A tryptophan on a helix of the large ribosomal subunit protein bL17 was the most distinctive residue of this site, its indole ring lying against the framework of a designed nanobody. All structures and changes in binding described here were computed predictions, with nothing measured.

The target sequence was: MSYIQKQGKNTAWKIALLRNLTTELIIHEKLEITEARAKELRRHFDHMVTLAKKGDVHSRRQAAAWLRHIDVSEKENALQKLFTKLAKKFKTRNGGYTRILKLDNRRGDNAPMCIIELV

The starting nanobody was: QLQLVESGGGLVQAGGSLRLSCTASGSKVLMGWFRQGPGKEREFVAVIDLRDGDTYYVDSVKGRFTISRDNAKNTLYLQMNSLKSEDTAVYYCAAYTKSRGAYMDYWGKGTRVTVSS

This is the structural model for those sequences.
Amino acid sequence: MSYIQKQGKNTAWKIALLRNLTTELIIHEKLEITEARAKELRRHFDHMVTLAKKGDVHSRRQAAAWLRHIDVSEKENALQKLFTKLAKKFKTRNGGYTRILKLDNRRGDNAPMCIIELV
Amino acid sequence: QLQLVESGGGLVQAGGSLRLSCTASGSKVLMGWFRQGPGKEREFVAVIDLRDGDTYYVDSVKGRFTISRDNAKNTLYLQMNSLKSEDTAVYYCAAYTKSRGAYMDYWGKGTRVTVSS
């Protein structure tokens, strides 16, 4: 849990948001979001990749409990993609599964934006 | 640009019911309700995940409030039953969605709910 709880006790909102963003990152492999969200998302995504690399039933159940059940195609959902394609992609890498690229905030009135993507 | 318009606020007696509405356009990932009582920080009330319909509530409203969505009307609802004076607040509709390539938080202007005894 973060200090953000002082901003209206919104832990459930934040959790629902991060579950959705984790699923979206698996599906699209690249998201444009606020920098604050990207830093939080990285932790959860890295955990999902760690589970996928272990690949056992317990790890799959943990990942399934976090991810939203969203189809990537008729034949594949986000959980399946994580445990097959992404586990293979990151098989030899130990951490650092994403990069965060800061975007220019030309107006200065928006929260700092970035791109988070798979390495 | 996503725009959120709340309605349905008003004065109601304790024990009464009220239904808030929020009209939203565009593709949405999450929608929810927050509230801000007098002299308090804004707090979470309820959220619905628009992909799978899962809902979550703050403990103080469980069993009394129901969040729901009418996809045909692009409208989010908060059914508030058994209202208490502590439910007095400005209620804000919130959405987290992809707009112009980016995922962003959006907030409505709020609708005032006053619960009298």

Numbering runs sequentially along each chain, without an antibody scheme, and every mutation was in the binder. The target's tryptophan, Trp13, shared a helical face with Ala16, Leu17, Asn20, Leu21 and Glu24. The binder's CDR1 lay on that face, its CDR2 reached target Arg68 in a loop, and its CDR3 met the target strand carrying Leu31, Glu32 and Ile33.

The first variant combined G32H and D49F. Gly32, just after CDR1, grazed target Trp13, while Asp49 in CDR2 hydrogen-bonded to target Asn20 and formed a salt bridge with Arg68. By the score it was far inferior to the start. No reliable complex was predicted. Crowding near the tryptophan or loss of the carboxylate could have been responsible.

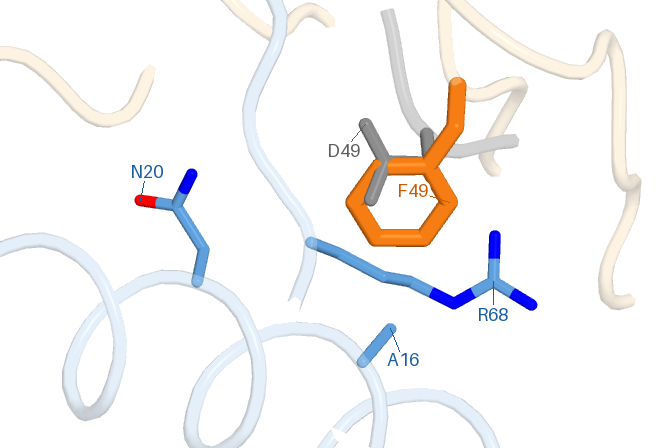
D49F beside target Ala16, Asn20 and Arg68, with the old side chain gray, the new one orange and target residues blue. Each close-up shows one of several predicted models, with close polar atoms joined by dashes; the text goes by what most predictions agree on, which may be fewer bonds.

Y103G removed a CDR3 side chain that lay against target Leu21, Glu24, Leu31 and Ile33 and hydrogen-bonded to Glu24. The variant was inferior to the start. Glycine kept only the backbone hydrogen bond to target Glu32, and binder Met104 left target Met113. A new salt bridge from binder Lys98 to target Glu24 apparently could not replace the ring.

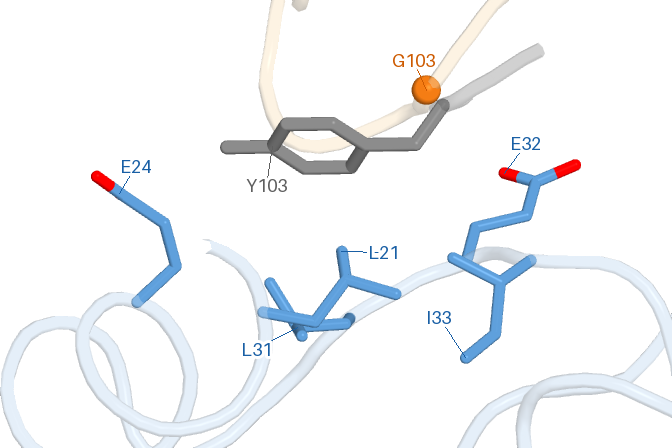
Y103G with target Leu21, Glu24, Leu31, Glu32 and Ile33.

Y96N and A102E came together in CDR3, where Tyr96 had covered target Leu17 and Leu21 and Ala102 had touched target Glu32. The pair scored as far inferior, and the binder could not be placed with confidence. Uncovering the leucines or putting one glutamate beside another might each have done harm.

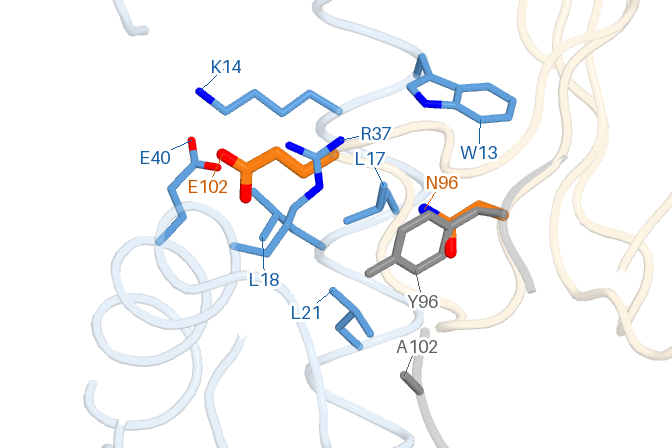
Y96N and A102E laid onto the earlier pose, near target Leu17, Leu21 and Arg37.

Y103S put a small hydroxyl side chain in place of the tyrosine spanning the target's helix and strand. This was inferior to the start. Serine made backbone hydrogen bonds with target Glu32 and Arg106, and binder Met104 moved from target Met113 to Arg106. Serine was probably too short to fill the space between helix and strand.

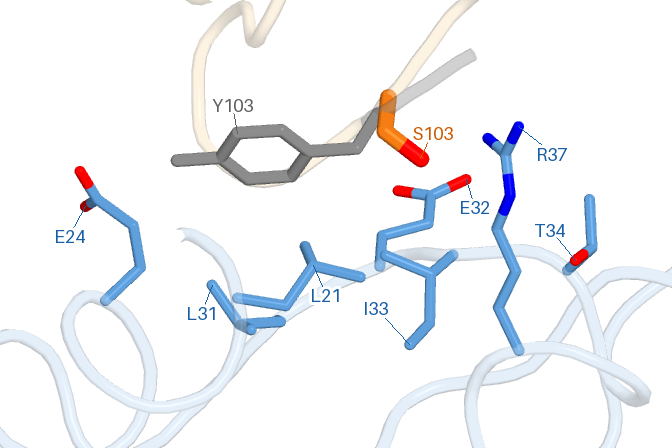
Y103S with target Leu21, Glu24 and the strand from Leu31 to Thr34.

D54R reversed the charge of a CDR2 residue salt-bridged to target Arg68. The score was about level, and the start was retained. The arginine sat near the like charges of target Arg19 and Arg68, and binder Tyr103 lost touch with target Leu31. The bridge seemed dispensable, perhaps because binder Asp49 and Asp52 also paired with that arginine.

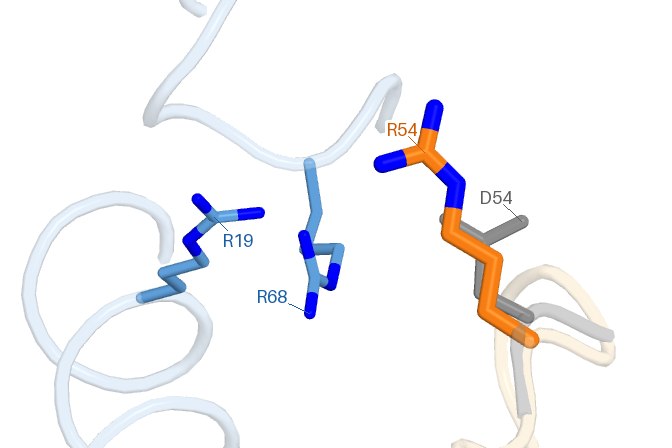
D54R near target Arg19 and Arg68.

A95R and D105H changed the two ends of CDR3. Ala95 had only brushed target Trp13, and Asp105 had formed a salt bridge with target Arg37. The result was inferior by the score. Arg95 remained marginal to the interface, while His105 contacted and hydrogen-bonded to target Trp13, which lost its contact with binder Ala94. The missing bridge may have outweighed the gains, though the arginine's bulk could also have mattered.

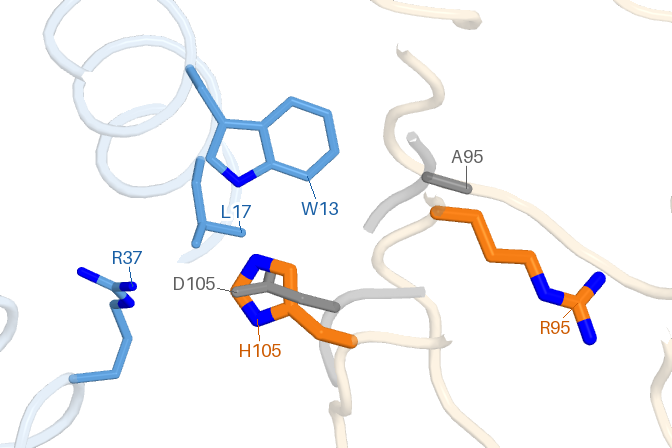
A95R and D105H with target Trp13, Leu17 and Arg37.

V29L and D49E each added a carbon. Val29 in CDR1 had rested on target Asn20, and Asp49 had engaged target Asn20 and Arg68. This variant was superior and became the best design so far, carrying both mutations forward. Leu29 reached target Glu24 as well as Asn20. Glu49 kept the hydrogen bond and still lay against target Arg68, without the salt bridge. Wider coverage of the helix may have helped, but neither mutation was tested alone.

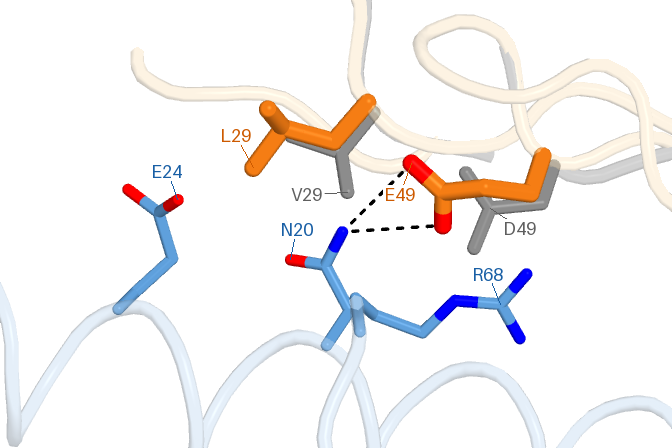
V29L and D49E with target Asn20, Glu24 and Arg68.

On that background, D54K replaced an aspartate paired with target Arg68, and Y96L replaced a ring now touching target Leu17, Leu21 and Arg37. The score hardly moved, and neither was kept. Lys54 had no stable partner, and Leu96 touched only target Leu17. Elsewhere, binder Glu49 bridged to target Arg68, and binder Lys98 engaged target Glu24 and His28. Leucine plausibly preserved enough hydrophobic contact, with the new polar pairs making up the rest.

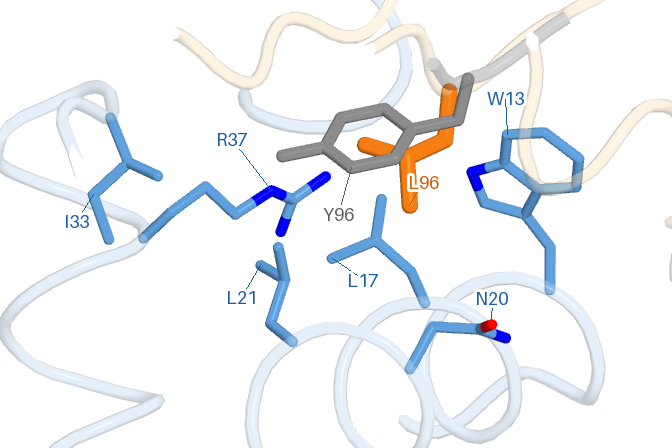
Y96L among target Trp13, Leu17, Leu21 and Arg37.

L30V and Y103I introduced beta-branched side chains. Leu30 in CDR1 had touched target Trp13, Ala16 and Leu17, and Tyr103 had spanned helix and strand. The combination proved far inferior to the best design so far. Val30 fell short of target Leu17, while Ile103 kept target Leu21, Ile33 and the backbone bond but lost Glu24 and Leu31. Thinner packing in two places at once was a likely cause.

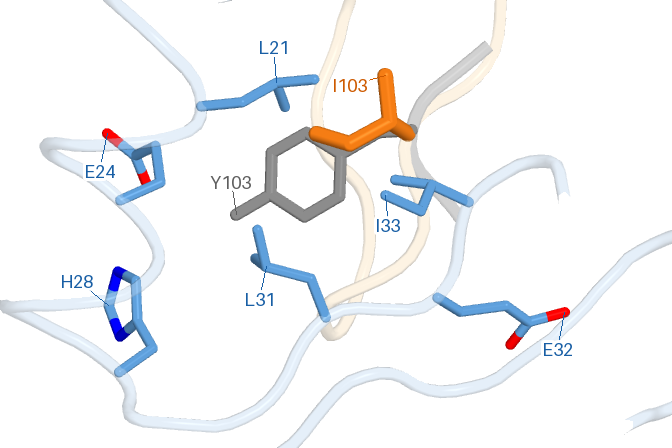
Y103I with target Leu21, Glu24, Leu31 and Ile33.

Y96S, made alone, took the ring away from target Leu17, Leu21 and Arg37. It was far inferior by the score and gave no dependable binding geometry. Since leucine had been tolerated here, the target's leucines seemed to need a sizeable nonpolar cover.

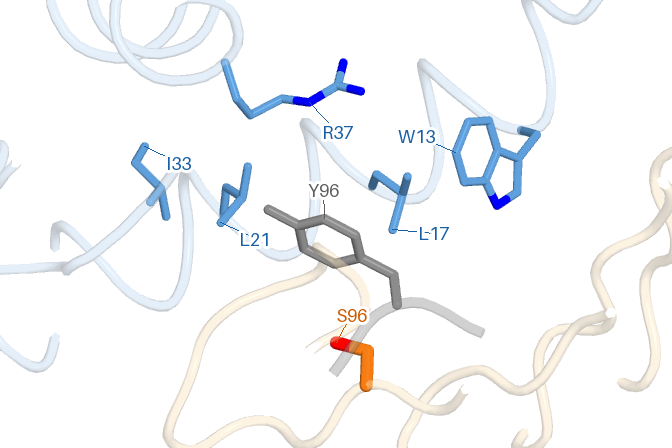
Y96S facing target Leu17, Leu21 and Arg37.

Y96R and Y103G replaced both the tyrosine over the target's leucines and the one beside its strand. The variant came out inferior, and the binder shifted. Arg96 lay on target Leu17 and hydrogen-bonded to Asn20, Gly103 only skimmed target Trp13 and Leu17, and binder Leu30 slid from target Ala16 and Leu17 to Asn20. Arginine's aliphatic stem may have partly stood in for the ring, though the shift made that uncertain.

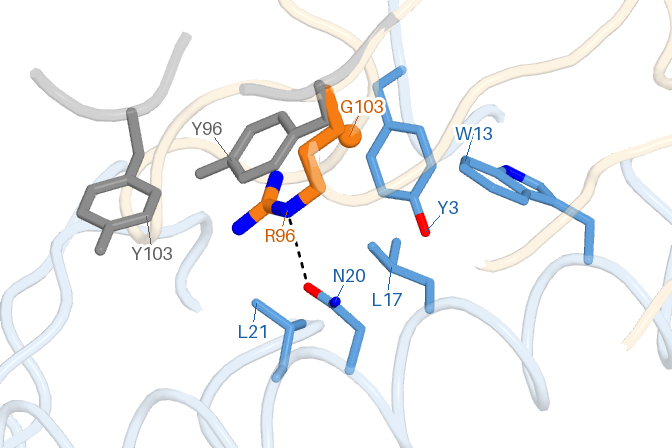
Y96R and Y103G, with the old binder laid onto the new pose, near target Trp13, Leu17 and Asn20.

E49D and M104F followed. Glu49 had contacted target Asn20 and Arg68, and Met104 in CDR3 had leaned on target Met113. The score rated this far inferior, and no convincing complex emerged. Aspartate had served in the starting design, so suspicion fell on the rigid phenylalanine, although its effect was not isolated.

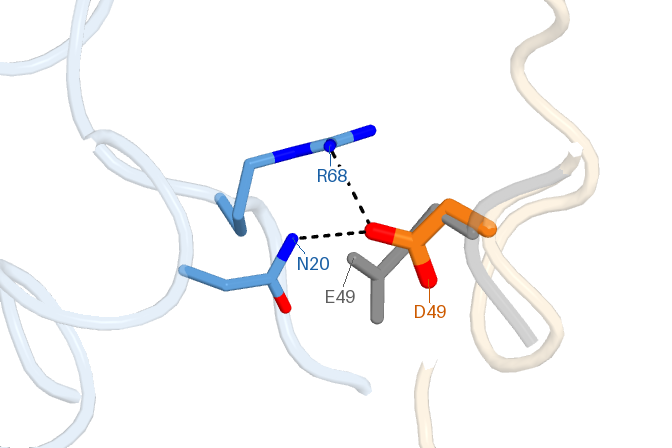
E49D beside target Asn20 and Arg68.

Y96N by itself put a small amide where tyrosine had met target Leu17, Leu21 and Arg37. The variant was far inferior, with no trustworthy placement of the binder. As with serine, a short polar group was probably a poor match for the leucines.

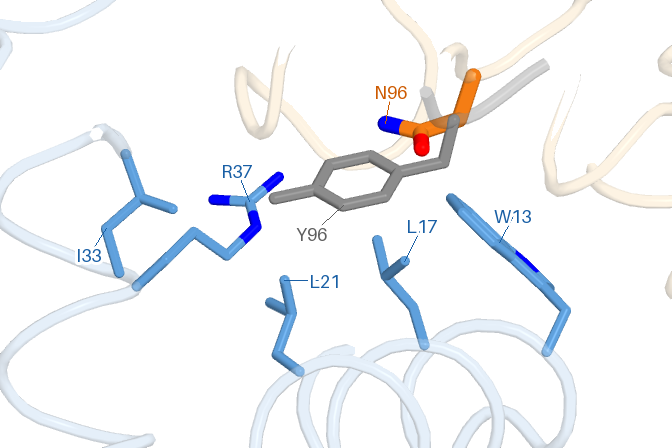
Y96N facing target Leu17, Leu21 and Arg37.

L30H exchanged the leucine on target Trp13, Ala16 and Leu17 for an imidazole. It roughly tied with the best design so far and was not adopted. Histidine kept those contacts and added a hydrogen bond to target Asn20, as did binder Arg51. The cost of burying a polar ring may have cancelled the gain.

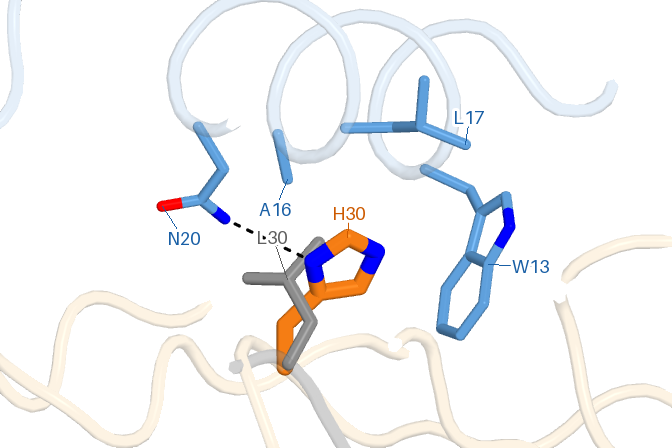
L30H against target Trp13, Ala16, Leu17 and Asn20.

Y96N and A102E were then paired on the current background, replacing the tyrosine on the target's leucines and the alanine against its Glu32. By the score the pair was again far inferior, and its position on the target was unresolved. Y96N alone had sufficed for such a loss, so little could be inferred about the glutamate.

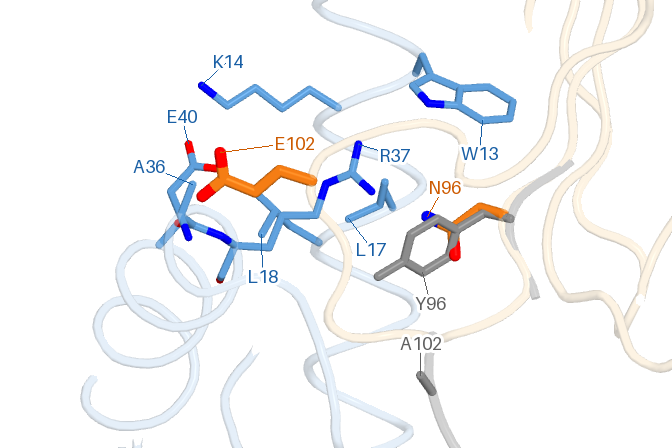
Y96N and A102E laid onto the earlier pose, near target Trp13, Leu17 and Arg37.

L50W enlarged a CDR2 residue that had no persistent contact with the target. The variant was superior and became the best design so far. Trp50 made no lasting contact either, but binder Glu49 gained a salt bridge to target Arg68, while binder Asp54 stopped packing against that arginine. The tryptophan may have adjusted the loop indirectly.

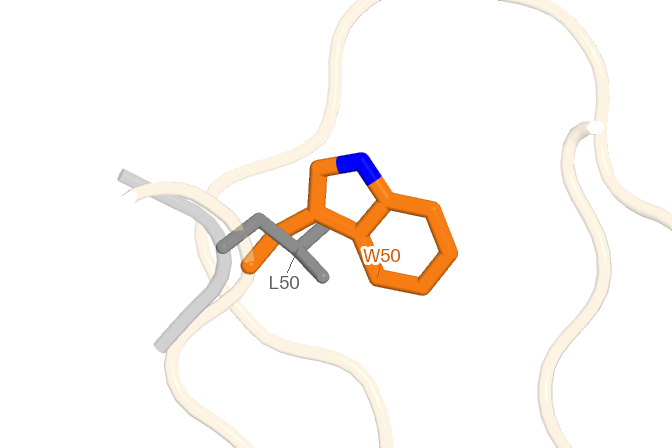
L50W, with no target residue close enough to be drawn.

With Trp50 in place, L30H again replaced the leucine on target Trp13, Ala16 and Leu17. This time it was inferior by the score. Histidine made the same contacts as before, including the hydrogen bond to target Asn20, so these did not explain the difference between backgrounds.

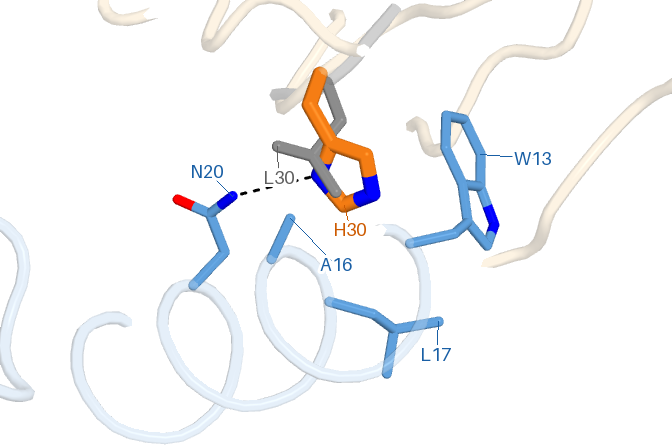
L30H with target Trp13, Ala16, Leu17 and Asn20.

S99I changed a CDR3 serine that had no regular partner on the target. It scored as superior to the best design so far and was kept. Ile99 also lacked a stable contact. Binder Leu29 regained contact with target Glu24, while binder Tyr103 lost its packing against target Leu21 and Glu24, and binder Tyr56 lost a hydrogen bond to target Arg19. These changes offered no clear reason for the gain.

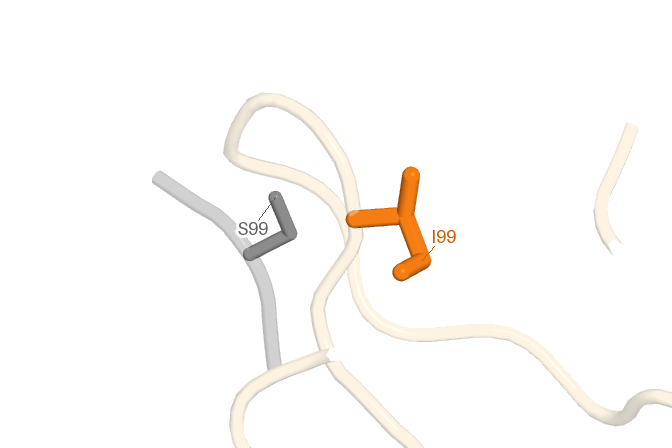
S99I, with no target residue near enough to be shown.

The best design overall carried V29L, D49E, L50W and S99I. It was far superior to the start by the score, and its interface was predicted with confidence.

Its sequence was: QLQLVESGGGLVQAGGSLRLSCTASGSKLLMGWFRQGPGKEREFVAVIEWRDGDTYYVDSVKGRFTISRDNAKNTLYLQMNSLKSEDTAVYYCAAYTKIRGAYMDYWGKGTRVTVSS

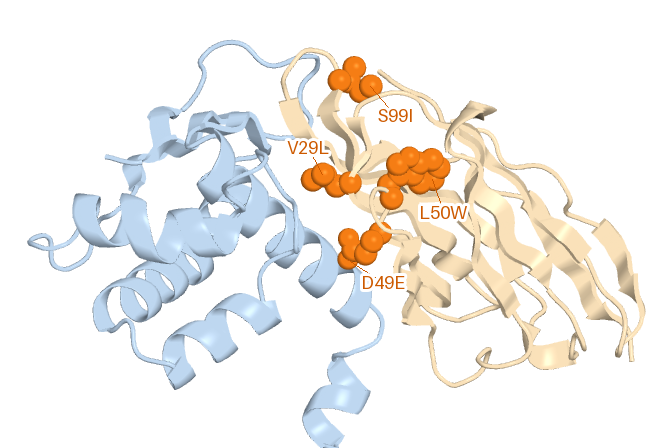
The final complex, with the target pale blue, the binder pale orange and side chains that differ from the start as orange spheres.

The predictions favored a binder that covered the target's helix with nonpolar side chains. Binder Leu30, Phe34, Phe44, Val47 and Ala94 surrounded target Trp13, although only position 30 among them was varied, and there leucine was the most dependable choice. Position 96 called for a large hydrophobic residue over target Leu17 and Leu21, with tyrosine retained and leucine tolerated in a double mutant. At 103 the preference was tyrosine, with its backbone paired to target Glu32, its ring on Ile33 and a hydrogen bond to Glu24.

Around that core, the favored binder had Leu29 and Glu49 at target Asn20, acidic CDR2 residues around target Arg68, Met104 on target Met113 and Asp105 paired with target Arg37. The charge at binder position 54 appeared to matter little, while tryptophan at 50 and isoleucine at 99 improved predicted binding without steady contacts of their own. The predictions went most clearly against small polar residues at 96 and glycine or serine at 103. They also disfavored G32H with D49F, L30V with Y103I, A95R with D105H, and E49D with M104F, though in each pair the blame could not be assigned to one mutation.